Side-chain swaps in an antibody Fv against an insect globin domain

The starting design is an antibody Fv modelled against a globin domain-containing protein from Mirini. Its heavy chain (HC) lies mainly across two target helices, and its light chain (LC) covers a loop and another helix.

Target: MTAIRRVSKKSFPAYRSLEDDEIKLIKKTWDLVKENDYRFIDILRHEMLCDLQMYELYFNPNKKADICVQELTEFKNHPKNVYSSLNSIVGDLENENVIVEQMIEIGKRHGRLGISRKHISFMTSNIYQAVECTIGPCMFDRLVEQSWDKFLTSFNDVVGVTAMKNNCKHGLC

Starting design: VH: EVKLEESGGGLVQPGGSMKLSCAASGFMFHLQSMDWVRQSPEKGLEWVAEIRSRFRRYATNYAESVKGRFTISRDDSRSVVYLQMNNLKPEDTGIYYCTGKREEYWGQGTTLTVSS VL: DIVLTQSPASLAVSLGQRATISCRASESIFNFVYDLLNWFQQKAGQPPKFLIYASSKLQSGVPARFSGSGSGTDFSLIIHPVEEDDTAVYFCQQDRKKPPTFGGGTKLEIK

This is the structural model for those sequences.
């Protein structure tokens, strides 16, 4: 198999560069998710419904009493948007600068909404669980798990640090 | 340098309890799953338990032989993993290793002897 | 559980020669990309030391005289040339399915 070569990396301390083996495993297991993308999206939707109180802060940050979060179009579309973002990032895993810029943009959007790092961690954990549940325990072996742990932890840290720097709660808006 | 240091082993009677500790340093402990693996002359190397990172909500798994009797836990602020062992049996006798990063890192082990 | 059967149980090899240790899995441990077979070295009075992962990939700091091969269910650890420091018990481990399981070990002596 051909070794994957990274272009020069941008300095972002929270991102942990992936080894070629890790990139290969993430891409291969993501191909399995893509073959069952409706399952991934449905699992994410179910997780969001089970954790509505956490997602209330995400979709109703002003705590308006007349909003039913599960009825919002943006709530219903969120799992598909998560899938699209991951599909783009995983597709470019060997291009570290490209994916870090995408993570930074996600972080800026969440920061402008006032979303805390705690909420970003919770949402990233739901993504991890959705990947595992979609491909099943047989395919989510310990080496695959280790690769996804590293990737999603880096994702969470880049998005989280960026969200904090752009958080409206710190007077930036 | 990665370091895993187990402690808490010793002699205990059948039906007794013991708590093992493992202090970790030299790697990003909070990002890693941590495991206990034991070794005995009779059974060789045997995986015992795992605890995942906070990111995986500290999910735990156990070998069937220890389910309901052993509890793995961790304290990320102190970089320590624990194994609480209850209702100990002679077949639990062995050297207990703390391991990290899917058995890439090993401690020196602590010996547990369950005997009358 | 996946059973790993190692052979031989022990061997004695002359300094500078080739040692071959076999490990057979009760079912395939291939995950679409790699065979998830690891090798460990345990010297007397020490914990196991990680040598080889994914059947053939050397852990950082492991000398090139160690190599791994095989696929599916049949795997080998090869040490060539054997040095005095290689006296140890060698274990294979599968990491494909939970619980992770270990082989019974192969004792290597340098004569």
């Amino acid at each position: 198999m051909t070794a994957i070569r990274r272009v020069s990396k941008k300095s972002f301390p929270a991102y942990r560069s992936l080894e070629d083996d890790e990139i290969k495993l993430i891409k291969k297991t993501w191909d399995l998710v893509k073959e069952n993308d409706y399952r991934f999206i449905d699992i994410l939707r179910h997780e969001m419904l089970c954790d509505l109180q956490m997602y209330e802060l995400y979709f109703n940050p002003n705590k308006k009493a007349d909003i039913c979060v599960q009825e919002l179009t943006e709530f219903k579309n969120h799992p598909k948007n998560v899938y699209s973002s991951l599909n783009s990032i995983v597709g470019d895993l060997e291009n570290e600068n490209v994916i870090v810029e995408q993570m930074i943009e996600i972080g800026k959007r969440h920061g402008r909404l006032g979303i805390s790092r705690k909420h970003i961690s919770f949402m990233t954990s739901n993504i991890y669980q959705a990947v595992e549940c979609t491909i099943g325990p047989c395919m989510f072996d310990r080496l695959v798990e280790q690769s996804w742990d590293k990737f999603l932890t880096s994702f969470n840290d880049v998005v989280g640090v960026t969200a904090m720097k752009n958080n409206c709660k710190h007077g930036l808006c | 340098e990665v370091k895993l240091e187990e402690s808490g082993g010793g002699l205990v009677q059948p039906g007794g309890s013991m708590k093992l500790s493992c202090a970790a340093s030299g790697f990003m402990f909070h990002l890693q799953s941590m495991d206990w693996v034991r070794q005995s002359p009779e059974k060789g190397l045997e995986w015992v338990a795992e605890i995942r990172s906070r990111f995986r909500r500290y999910a735990t798994n156990y070998a069937e032989s220890v389910k309901g009797r052993f509890t793995i836990s961790r304290d990320d602020s102190r970089s320590v993993v624990y194994l609480q062992m209850n209702n100990l049996k002679p077949e639990d006798t062995g050297i207990y290793y703390c391991t990290g990063k899917r058995e890439e890192y090993w401690g020196q082990g602590t010996t547990l002897t369950v005997s009358s | 559980d996946i059973v790993l059967t190692q052979s031989p149980a022990s061997l004695a090899v002359s300094l500078g020669q080739r040692a071959t240790i076999s490990c057979r899995a009760s079912e395939s441990i291939f995950n679409f990309v790699y065979d998830l077979l690891n090798w460990f070295q345990q010297k007397a009075g020490q914990p196991p030391k990680f040598l080889i992962y994914a059947s053939s990939k050397l852990q950082s700091g492991v000398p090139a005289r160690f190599s791994g091969s095989g696929s599916g269910t049949d795997f080998s650890l090869i040490i060539h040339p054997v040095e005095e420091d290689d006296t140890a018990v060698y274990f294979c481990q599968q990491d494909r399915k939970k619980p992770p399981t270990f082989g019974g070990g192969t004792k290597l002596e340098i004569k």

Numbering is sequential along each chain; binder residues carry HC or LC, and all others are the target's. HC Asp35, HC Glu103 and LC Asp95 form salt bridges with Arg142, while HC Arg52 pairs with Glu132 and Glu145. No experiment stands behind these structures or outcomes; all are predictions. Each design is built on, and compared with, the best so far, the incumbent.

HC R56F + LC D95Q replaces an arginine that lies against Tyr128 and bridges to Glu132, and an aspartate paired with Arg142. In this variant, the predicted interaction with the target is weakened. HC Phe56 rests on Tyr128 and Asp149, and LC Gln95 hydrogen-bonds to Arg142, but these neutral contacts probably cannot repay two lost salt bridges.

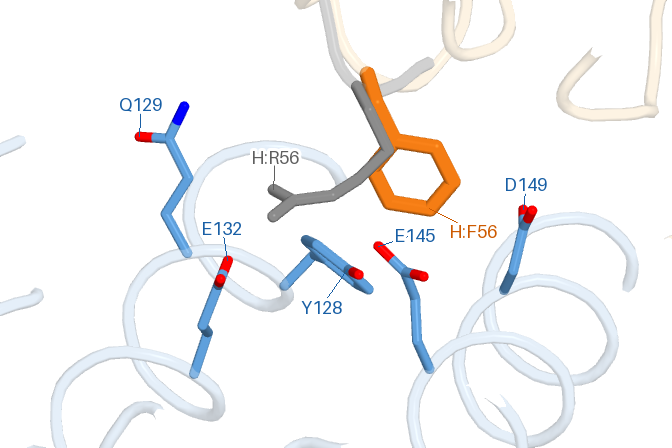
HC R56F near Tyr128, Glu132 and Asp149, with the old side chain gray, the new one orange and target residues blue. Only one of the repeated predictions is pictured each time, with dashes for its possible hydrogen bonds; the discussion ignores those that don't recur across predictions.

HC F55L + HC R102Y changes a ring touching Thr124, Tyr128, Leu152 and Asn156, and an arginine pressed against Arg142. Predicted affinity turns out much higher, and this design becomes the incumbent. HC Leu55 sits against Thr124, Ser125 and Tyr128. HC Tyr102 contacts Arg142 and Gln146 and hydrogen-bonds to Glu145 and Asp149. Trading like-charge repulsion for hydrogen bonds plausibly helps, though either swap may contribute.

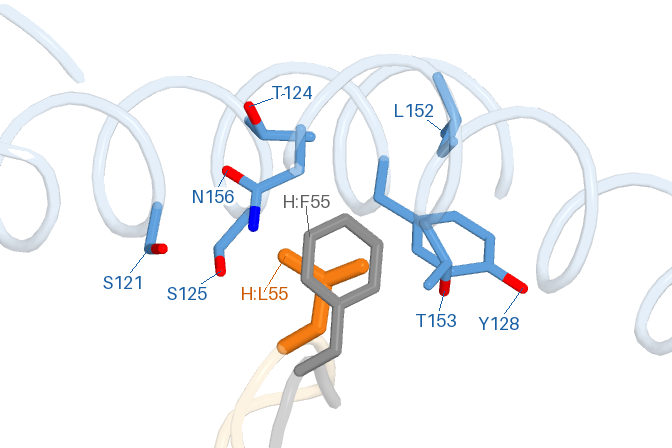
HC F55L among Thr124, Ser125, Tyr128 and Leu152.

HC L55N + LC L36V alters that new leucine and another that touches Asp141 and Leu143. Where these swaps are made, predicted affinity falls steeply. The complex can no longer be placed reliably, so contacts offer no explanation, although both swaps sacrifice nonpolar surface.

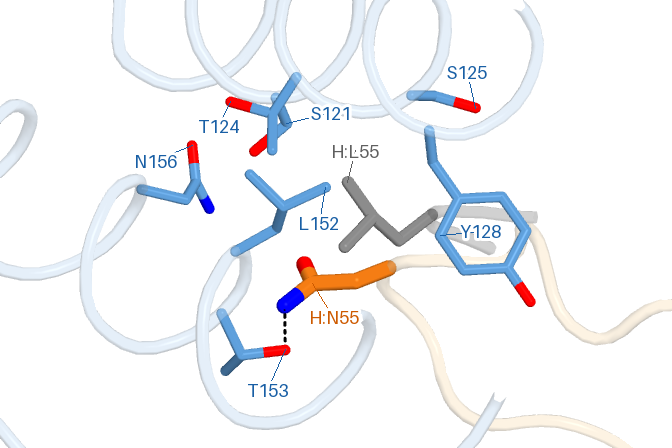
HC L55N near Thr124, Ser125 and Tyr128.

HC L55F + HC R56L exchanges the leucine beside Thr124, Ser125 and Tyr128, and the arginine now bridging Glu132 and Glu145. Compared with the incumbent, the pair produces far looser modelled binding. HC Phe55 reaches Leu152 and Asn156 but lacks the backbone hydrogen bond to Ser125, and HC Leu56 keeps only Tyr128. Leaving the glutamates short of a positive partner is a likely cost.

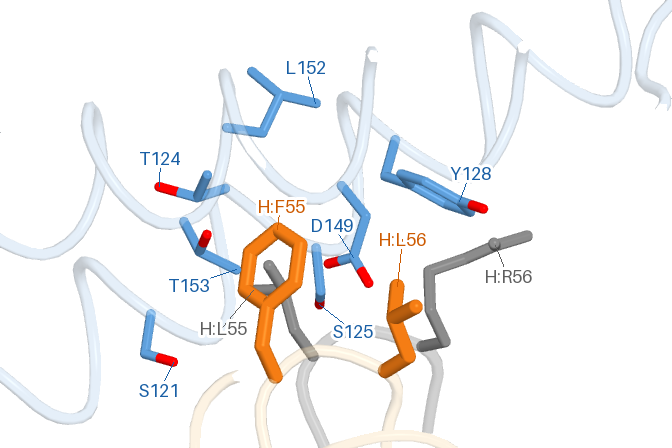
HC L55F + HC R56L beside Ser125, Tyr128, Asp149 and Leu152.

HC L31K + HC K101G replaces a leucine on Thr153 and a lysine that grazes Gln146. The pair is likely an improvement, and is carried forward. HC Lys31 still lies along Thr153 and adds a salt bridge to Asp157, while HC Gly101 makes no lasting contact. The added charge pair may explain the gain, though it is not tested alone.

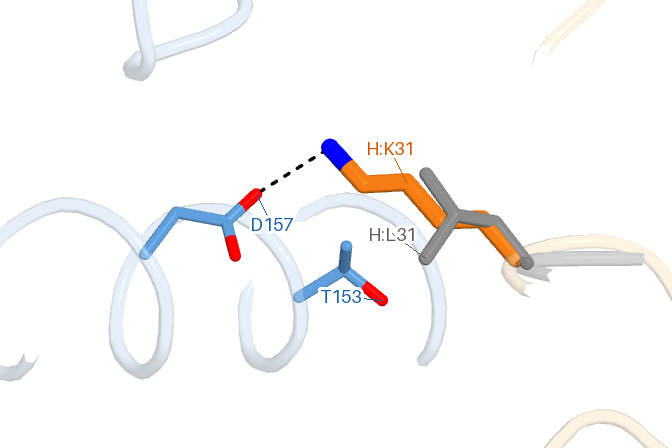
HC L31K beside Thr153 and Asp157.

HC M28E + HC R52K changes a methionine with no persistent target contact and the arginine paired with Glu132 and Glu145. On this prediction, the swaps would make binding stronger, and both are kept. HC Lys52 retains both bridges and HC Glu28 stays clear of the target. A few new contacts appear elsewhere, but none clearly explains the gain.

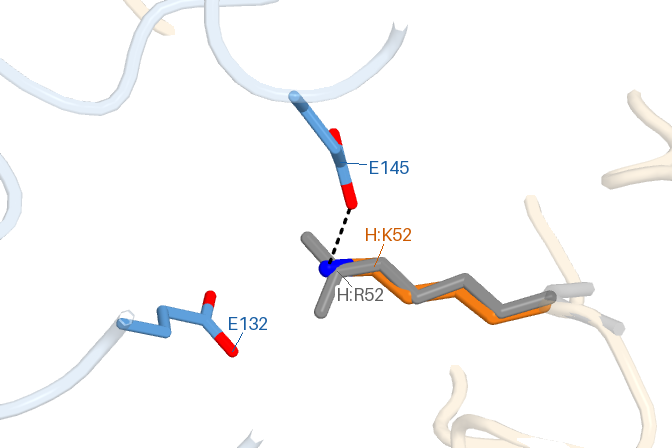
HC R52K with Glu132 and Glu145.

LC F32P + LC R96L replaces a ring resting on Lys28, Thr29 and Met139, and an arginine hydrogen-bonded to the Cys138 backbone. In this variant, the modelled interaction is weakened. LC Pro32 reaches only Met139, and LC Leu96 merely brushes the loop. Both the shorter reach and the missing hydrogen-bond donor could matter.

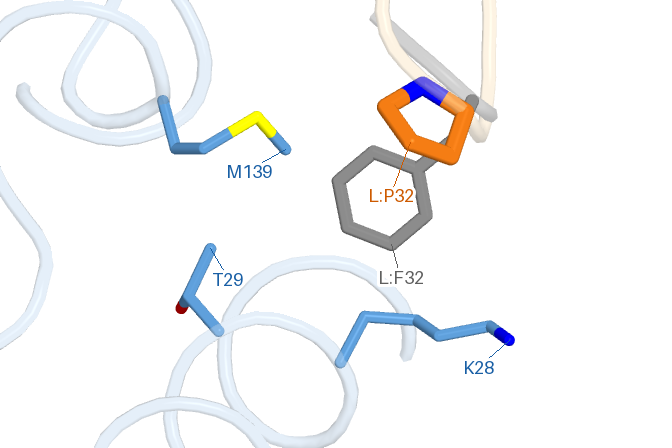
LC F32P near Lys28, Thr29 and Met139.

HC Y102H + LC N31Y changes the tyrosine that spans Arg142, Glu145 and Gln146 and bonds to Asp149, and an asparagine hydrogen-bonded to Asp141. Computed affinity turns out much lower. HC His102 bonds to Arg142 instead, and LC Tyr31 lies on Cys138 and Met139. Two aspartates lose hydrogen-bond partners, and the bridge from HC Arg56 to Asp149 also goes, which together may account for the drop.

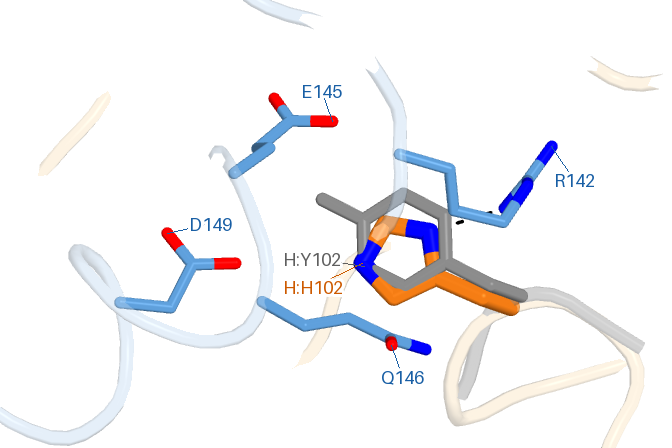
HC Y102H among Arg142, Glu145, Gln146 and Asp149.

HC R56L + LC N31D swaps an arginine that now bonds to Tyr128 and bridges Glu132, Glu145 and Asp149, and the asparagine on Asp141. Here predicted affinity drops sharply. HC Leu56 leaves a hydrocarbon against Glu145 and Asp149, while LC Asp31 sets a negative charge beside Asp141. Both look electrostatically unfavorable.

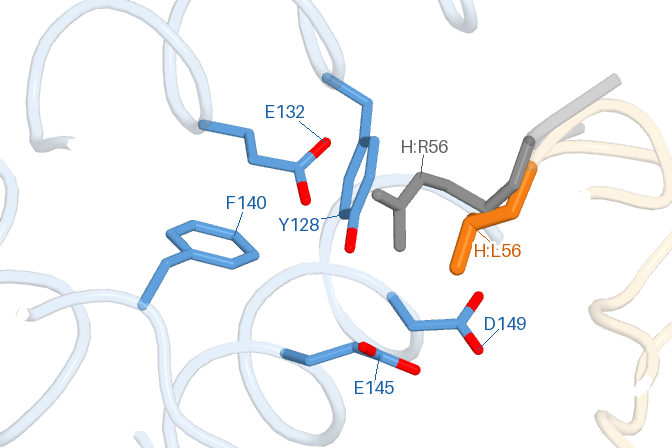
HC R56L near Tyr128, Glu132, Glu145 and Asp149.

LC Y34L + LC P100V replaces a tyrosine on Asp21 and Leu25 and a proline against Arg142. The pair produces roughly equivalent predicted binding, and the incumbent stays. LC Leu34 touches Asp21 and Leu143, and LC Val100 still meets Arg142. One nonpolar contact seems able to stand in for another here.

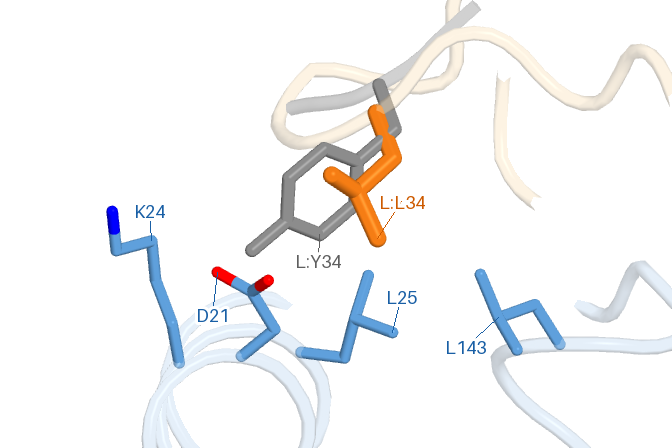
LC Y34L near Asp21, Leu25 and Leu143.

HC R56Y + LC V33W changes the arginine in the acidic cluster and a valine against Lys24, Leu25 and Lys28. The prediction marks this as a likely setback. HC Tyr56 lies on Tyr128 and hydrogen-bonds to Asp149, LC Trp33 spreads to Thr29, Leu32 and Met139, and the Fv shifts position. The broader contact apparently does not offset the lost bridges, which include that from HC Lys52 to Glu132.

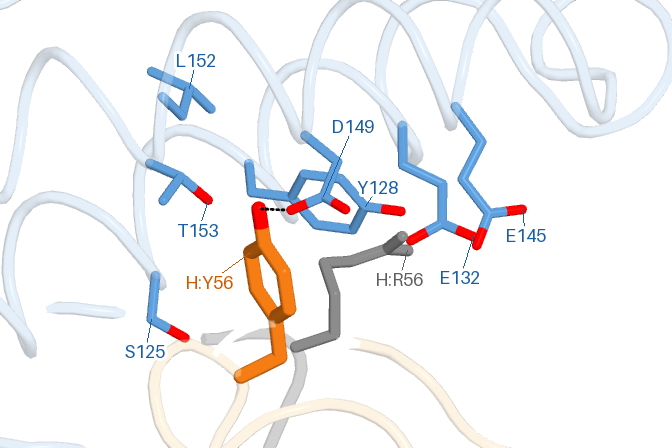
HC R56Y near Tyr128, Glu132, Glu145 and Asp149.

HC R56Y + HC Y102Q replaces that same arginine and the tyrosine that shares Glu145 and Asp149 with it. On this prediction, binding would be much weaker. HC Tyr56 again bonds to Asp149, while HC Gln102 contacts only Arg142 and Gln146. Like histidine, glutamine at HC 102 fails to engage the acids, probably compounding the loss of charge.

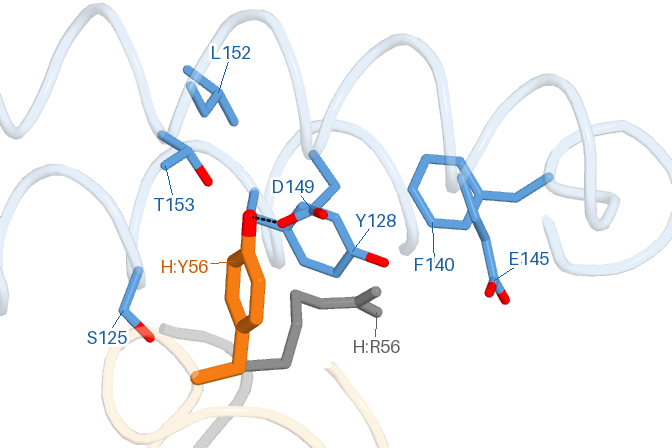
HC R56Y beside Tyr128, Glu145 and Asp149.

HC K52W + HC L55I exchanges the lysine bridging Glu132 and Glu145, and the leucine now nestled among Thr124, Tyr128, Leu152 and Asn156. In this variant, the predicted interaction is greatly weakened. HC Trp52 only skims the glutamates, and HC Ile55 loses Tyr128 and the backbone bond to Ser125. Missing charge and branching close to the backbone are both plausible causes.

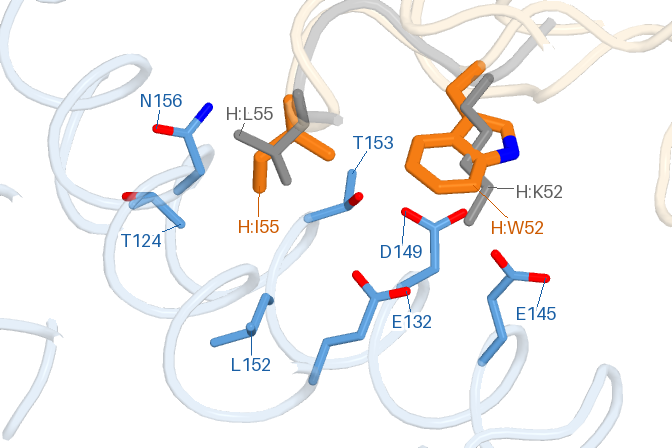
HC K52W + HC L55I near Thr124, Glu132, Glu145 and Leu152.

LC F32L + LC A54L changes the ring on Lys28, Thr29 and Met139, and an alanine just reaching Leu143. Predicted affinity turns out about the same, and the incumbent stands. LC Leu32 touches Lys28, Leu32 and Met139 of the target, while LC Leu54 meets Asp21 and Leu143. Unlike proline, leucine at LC 32 seems to cover much of the ring's ground.

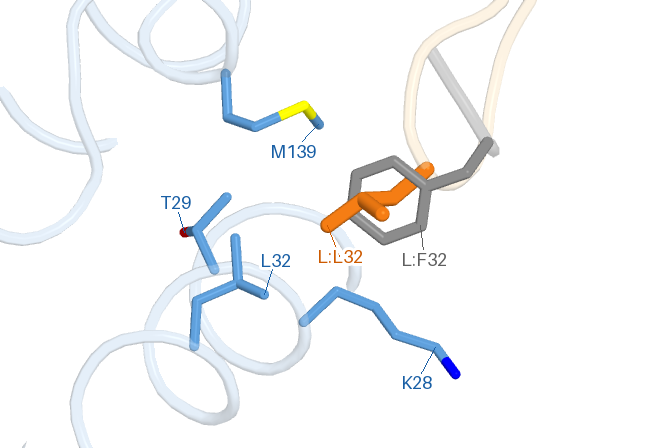
LC F32L among the target's Lys28, Thr29, Leu32 and Met139.

The best design overall carries M28E + L31K + R52K + F55L + K101G + R102Y, all in HC. It has a confidently modelled interface and is predicted to bind far better than the start.

Final design: VH: EVKLEESGGGLVQPGGSMKLSCAASGFEFHKQSMDWVRQSPEKGLEWVAEIKSRLRRYATNYAESVKGRFTISRDDSRSVVYLQMNNLKPEDTGIYYCTGGYEEYWGQGTTLTVSS VL: DIVLTQSPASLAVSLGQRATISCRASESIFNFVYDLLNWFQQKAGQPPKFLIYASSKLQSGVPARFSGSGSGTDFSLIIHPVEEDDTAVYFCQQDRKKPPTFGGGTKLEIK

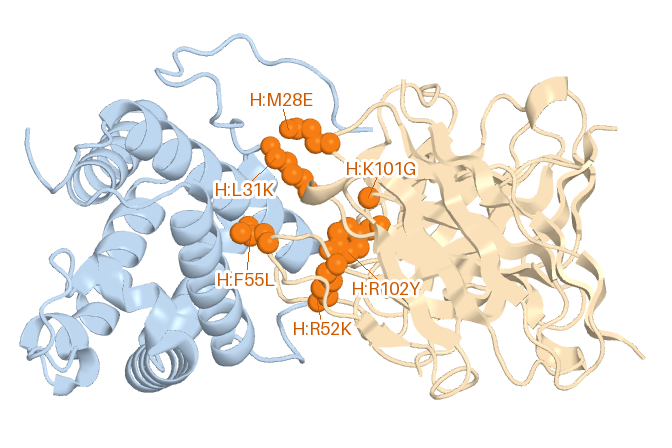
The final complex, with the target pale blue, the binder pale orange and side chains that differ from the start as orange spheres.

The predictions favor positive charge facing the target's acids: lysine or arginine at HC 52 and arginine at HC 56 for Glu132, Glu145 and Asp149, and lysine at HC 31 for Asp157. Every design that neutralizes HC 52 or HC 56 fares worse, though always alongside a second swap. Arg142 is best met by HC Asp35 and HC Glu103, with tyrosine at HC 102 reaching on to Asp149. Leucine is the favored occupant of HC 55, beside Thr124 and Tyr128.

On the light chain, the favored designs keep neutral hydrogen bonding from LC Asn31 to Asp141 and the bond from LC Arg96 to the Cys138 backbone, while LC 32 and LC 34 accept leucine in place of a ring. The features to avoid appear to be like charges beside Arg142 or Asp141, and nonpolar side chains in place of the acidic cluster's positive partners.